The target is NusB, a bacterial transcription antitermination protein, here from Gemmatimonadota. The site is a largely helical surface where nonpolar and aromatic side chains lie among charged ones, and an 80-residue minibinder meets it mainly through its first two helices.

Target sequence: MRAKVETRARARALQALYAWDMRPGQQLERVAAQIWDDLHVPPDERKRAAVLVRRVIDEGAEIDRALREVTVNWRLERIGAIERSVLRLGSAELALDDTPPRVVIQEGVKLAERYGSAQSARFVNGVLDALARQMGKL

Starting binder: MDKSERRLLRLLYRFLPRYLPDENGNERELSESDFPPFEKYLRRVATFFFKMEYPDASEEEIEKRVQAAIKYFKEKLAKQ

The site includes the helical NusB residues R12, Q15, Y18, M22, I35, D38, L39, R114 and Y115, with R23 and H40 in loops. Every structure and outcome here is computed rather than measured. Mutations are always in the binder, and each variant is built on the running best.

Q: Binder S4, in helix 1, makes no stable contact with NusB. How does the S4L variant bind compared with the starting design?

A: It is predicted to bind more tightly and becomes the running best. Leucine finds no lasting partner either, but binder R7 now reaches target D38, and binder F15 reaches target V31. Leucine favors helices more than serine does, so the benefit may be indirect.

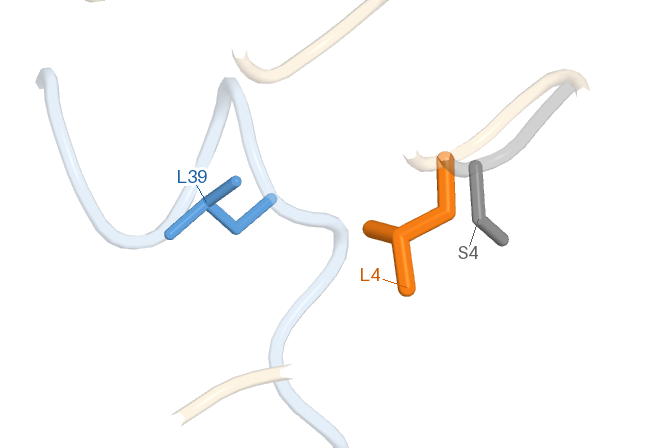
S4L near target L39, with the old side chain in gray, the new one in orange and the target in blue. Each close-up shows one of several predicted models, with close polar atoms joined by dashes; a bond that most other predictions lack is treated as absent in the text.

Q: Binder R14 in helix 1 forms a salt bridge with target D38. In helix 2, K51 contacts target R114 and Y115, while E53 pairs with target R12 and hydrogen-bonds to Q15. Does R14L/K51R/E53Y leave affinity intact?

A: No, predicted affinity drops sharply, and no reliable binding arrangement emerges. Losing both salt bridges is a plausible cause, though the mutations cannot be judged separately.

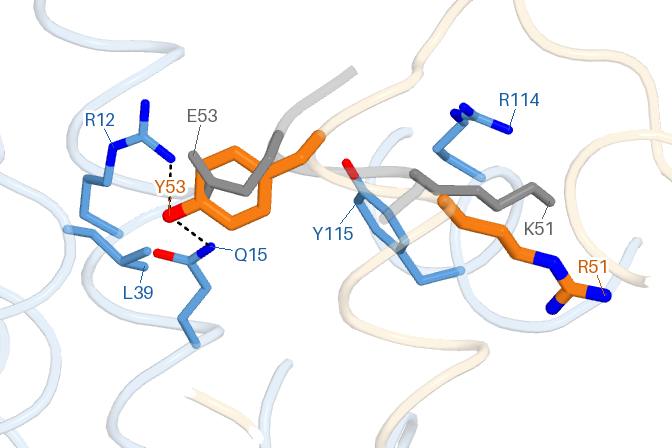
E53Y and K51R with target R12, Q15, L39, R114 and Y115.

Q: Binder L8 in helix 1 rests on target L39, loop residue L16 on target M22, and E53 engages target R12 and Q15. What does L8A/L16V/E53D do to affinity?

A: It lowers predicted affinity greatly, leaving the binder's placement uncertain. Each side chain gets shorter, so any of them may fall short of its partner.

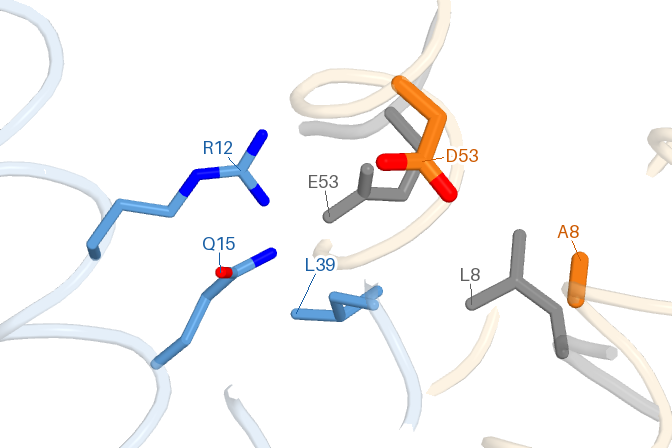
E53D and L8A with target R12, Q15 and L39.

Q: Binder P55, in the loop after helix 2, hydrogen-bonds through its backbone to target R114. Which way, if any, does P55W move binding?

A: Predicted binding stays about level, so proline is kept. Tryptophan retains the backbone bond and lies against target A3, T7, R8, A11 and R114, while binder F15 loses target V31. Covering more surface does not necessarily improve a design.

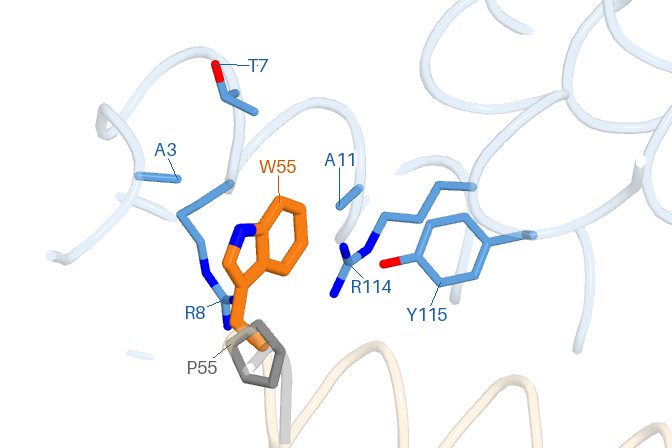
P55W with target A3, T7, R8, A11, R114 and Y115.

Q: Binder F15 in helix 1 sits among target A19, M22, R23, V31 and I35. In helix 2, K51 meets target R114 and Y115, and M52 meets target A11, Q15 and Y115. How does F15W/K51V/M52D bind compared with the running best?

A: It is predicted to bind far more weakly, with no dependable model of the complex. Tryptophan may crowd its pocket, and aspartate puts a charge where methionine offered nonpolar surface, but no single mutation can be blamed.

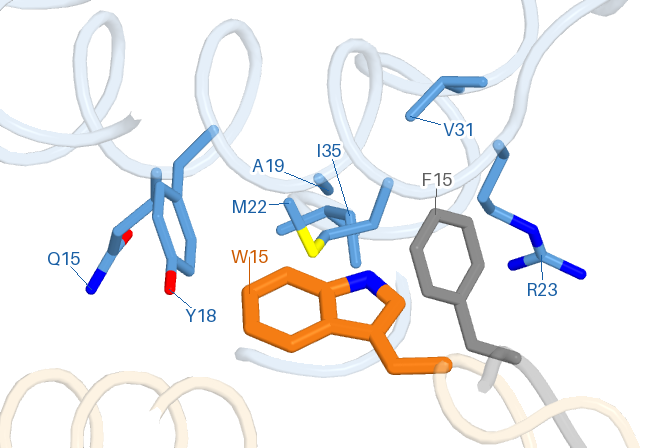
F15W amid target residues including A19, M22, R23, V31 and I35.

Q: Binder R14 and E53 form salt bridges with target D38 and R12 respectively, and loop residue Y54 grazes target R114. Does R14L/E53F/Y54K preserve affinity?

A: No, expected affinity falls steeply, and the binder cannot be placed with confidence. Neither leucine nor phenylalanine can form a salt bridge, which may account for the loss.

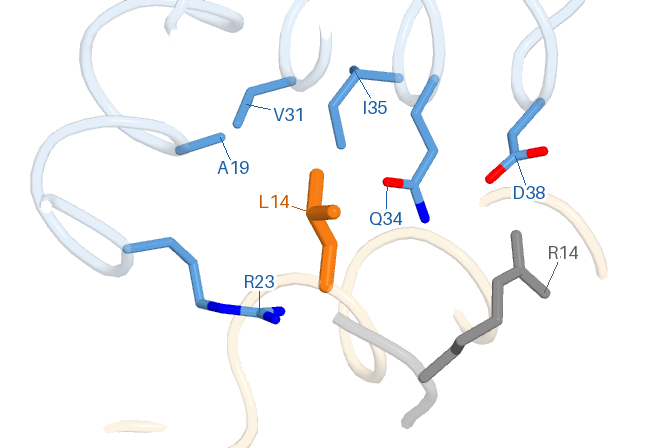
R14L, laid onto the earlier design's pose, with target residues including R23, Q34, I35 and D38.

Q: Binder E53 offers its carboxylate to target R12 and Q15. What does E53L alone do to affinity?

A: It lowers predicted affinity drastically, and no trustworthy pose remains. This isolates E53 as important. Leucine is of similar size and suits a helix, so the likely deficit is the charge and hydrogen bonding that arginine and glutamine call for.

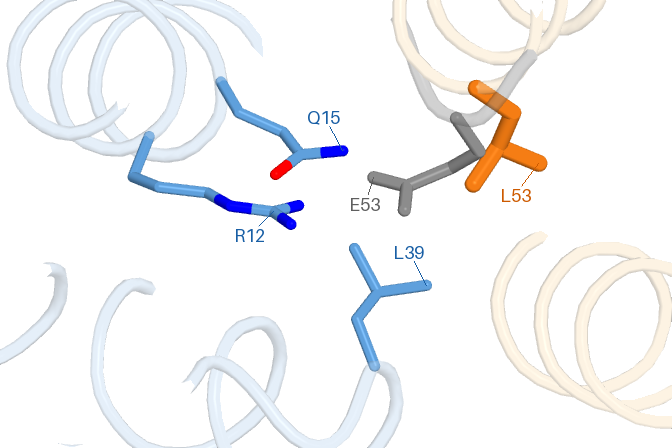
E53L with target R12, Q15 and L39.

Q: Binder R14 pairs with target D38, E53 with target R12 and Q15, and Y54 skims target R114. In which direction, if any, does R14P/E53D/Y54I shift binding?

A: Downward: modelled binding deteriorates badly. D53 keeps the bridge to target R12 but misses Q15. P14 trades its salt bridge for a backbone bond to target R23, which binder F15 loses, and I54 has no regular partner. Proline may also strain helix 1.

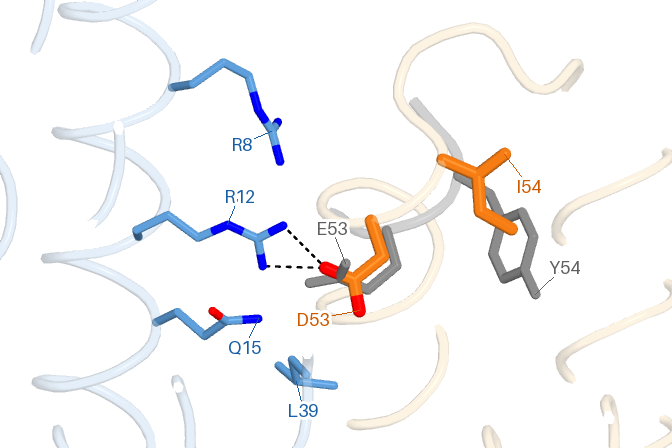
E53D and Y54I with target R8, R12, Q15 and L39.

Q: Binder R10 in helix 1 has no consistent contact with NusB. How does R10K bind compared with the running best?

A: It is predicted to bind about as well, and is not carried forward. Lysine also stays clear of the target and keeps the positive charge, which probably explains the tolerance.

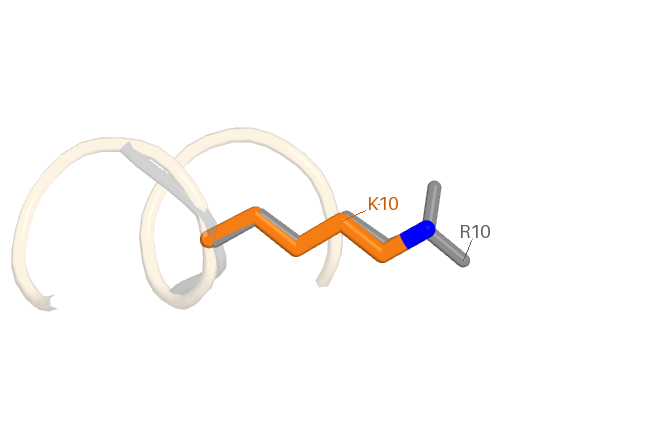
R10K, with no target residue near enough to draw.

Q: Binder F15 occupies the target patch around A19 and M22, V45 in helix 2 touches target M22, and E53 holds target R12 and Q15. Does F15T/V45L/E53D leave affinity intact?

A: No, predicted affinity drops a long way. T15 retains only target A19 and M22, L45 moves to target Y18, and binder R7 loses target D38. D53 keeps both polar partners here, so altered packing may contribute, though the shorter acid could still carry a cost.

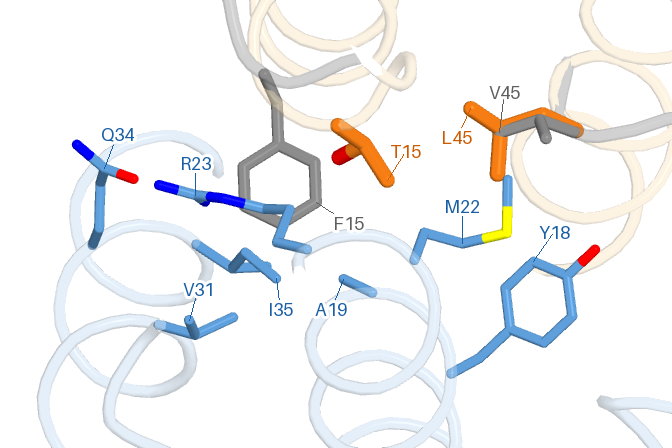
F15T and V45L with target residues including Y18, A19, M22, R23 and I35.

Q: Along binder helix 2, Y41 leans on target M22, F49 on target Q15, and E53 bonds to target R12 and Q15. What does Y41F/F49H/E53Y do to affinity?

A: It lowers computed affinity severely, and the complex is too uncertain to read contacts from. Given E53L, losing the glutamate could be enough, so this says little about the other mutations.

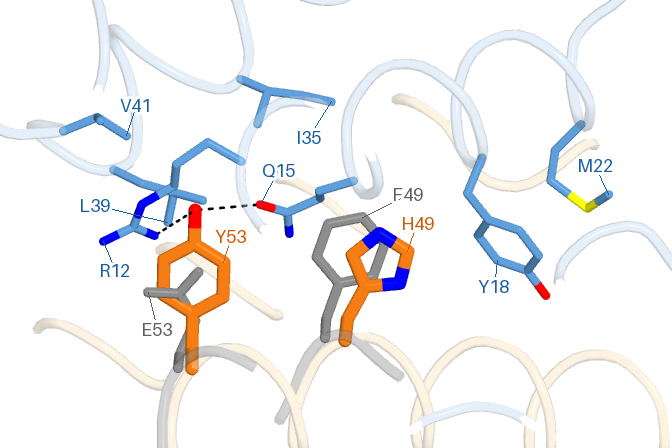
E53Y and F49H with target residues including R12, Q15, I35 and L39.

Q: Binder R7 in helix 1 contacts target D38 and H40. In helix 2, F48 nestles among target L14, Q15, Y18, I82 and Y115, and E53 meets target R12 and Q15. Which way, if any, does R7H/F48I/E53P move binding?

A: Far downward in the prediction, with no convincing pose. Isoleucine probably cannot fill the ring's space, while proline removes the acid and may distort the helix end. Their shares of the loss are unknown.

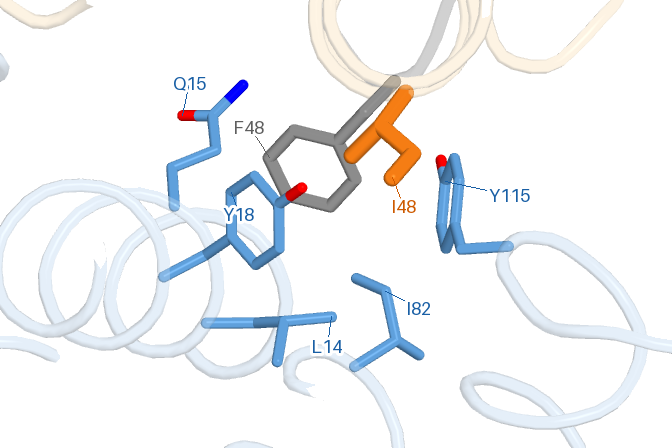
F48I with target L14, Q15, Y18, I82 and Y115.

Q: In binder helix 1, L11 lies against target I35, D38 and L39, and R14 pairs with target D38. R44 in helix 2 brushes target Y18. How does L11V/R14A/R44E bind compared with the running best?

A: It is predicted to bind more tightly, and these mutations join S4L in the running best. V11 keeps target D38 and L39, A14 makes a backbone bond to target R23, and E44 lightly touches target Y18 and M22.

Elsewhere, binder R10 reaches target D38, Y41 bonds to the backbone of target M22, and F49 meets target I35. Binder F15 gives up target V31, I35 and its bond to R23. Smaller side chains may let helix 1 settle differently, but the credit belongs to the whole set.

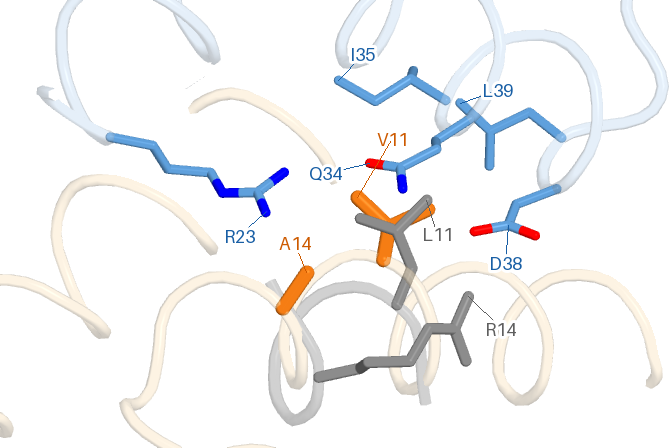
L11V and R14A with target R23, Q34, I35, D38 and L39.

Q: Binder V45 now touches both Y18 and M22 of the target. Does V45L preserve affinity?

A: No, predicted affinity falls sharply. L45 keeps only target Y18. Binder F15 exchanges target M22 for V31 and I35, and binder R10 loses target D38. The larger side chain probably disturbs a close fit around target M22.

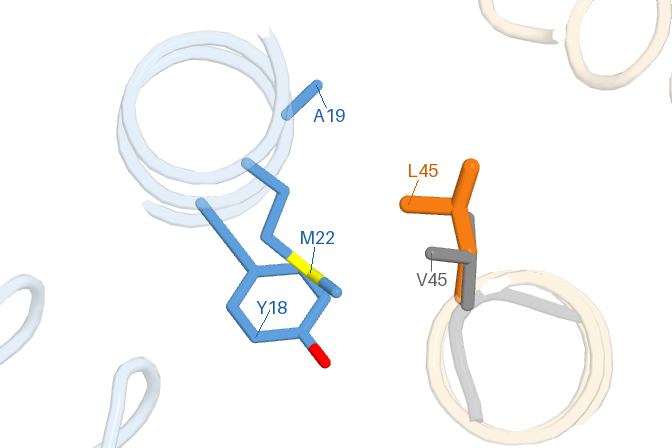
V45L with target Y18, A19 and M22.

Q: Binder A14 bonds through its backbone to target R23, while E29 in strand 2 and D34 in helix 2 have no persistent target partners. What does A14R/E29T/D34E do to affinity?

A: It lowers predicted affinity. R14 keeps the backbone bond, touches target Q34 and restores the bridge to target D38, but binder V45 loses target Y18. T29 and E34 remain unengaged. The contacts do not clearly explain the decline, and the distant mutations may contribute.

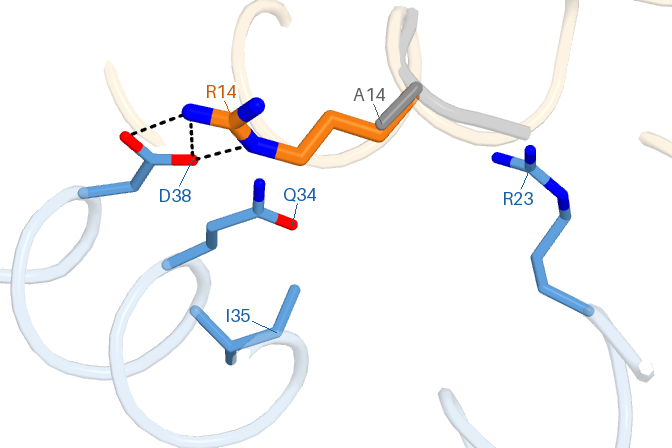
A14R with target R23, Q34, I35 and D38.

Q: Binder F15 now rests on target A19, M22 and R23. In which direction, if any, does F15Y shift binding?

A: Downward: predicted binding deteriorates greatly. Tyrosine instead meets target Q34 and I35 and hydrogen-bonds to D38. Binder R10 loses target D38, and Y41 loses its bond to target M22. The added hydroxyl may suit the original pocket poorly, drawing the ring toward a polar partner.

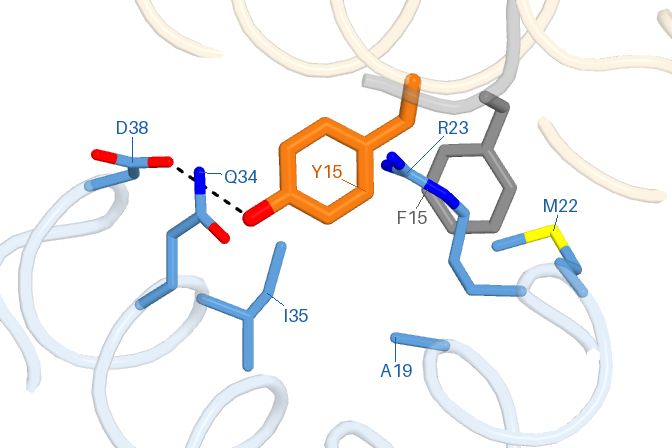
F15Y with target A19, M22, R23, Q34, I35 and D38.

The best design overall is S4L/L11V/R14A/R44E, predicted to bind far better than the start, with a confidently modelled interface.

Final binder: MDKLERRLLRVLYAFLPRYLPDENGNERELSESDFPPFEKYLREVATFFFKMEYPDASEEEIEKRVQAAIKYFKEKLAKQ

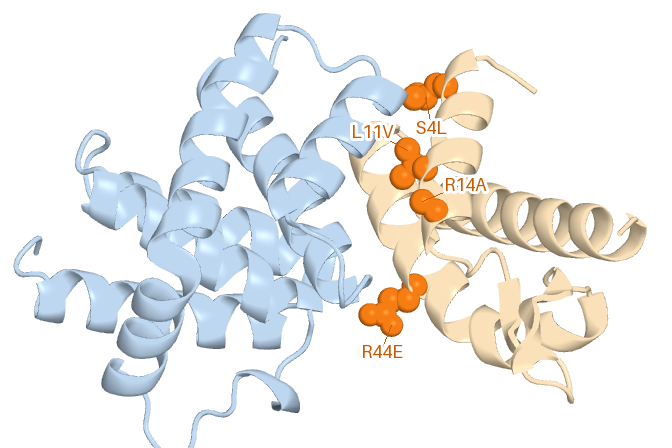
The final complex, with the target in pale blue, the binder in pale orange and the changed side chains as orange spheres.

For this NusB surface, the predictions favor a glutamate at binder position 53 facing target R12 and Q15. Every variant that replaces it fares far worse, although only leucine is tested alone. Around target M22, they favor phenylalanine at 15 and a compact valine at 45, where even tyrosine and leucine, respectively, are costly.

Binder Y41, F48, F49, K51 and M52 supply the rest of the helix 2 face with aromatic rings and long side chains, though none is tested individually. Leucine at 4 helps, as does the combination of small residues at 11 and 14 with glutamate at 44. The predictions argue against removing the acid at 53, enlarging the side chains at 15 and 45, or assuming that an extra contact or salt bridge must be an improvement.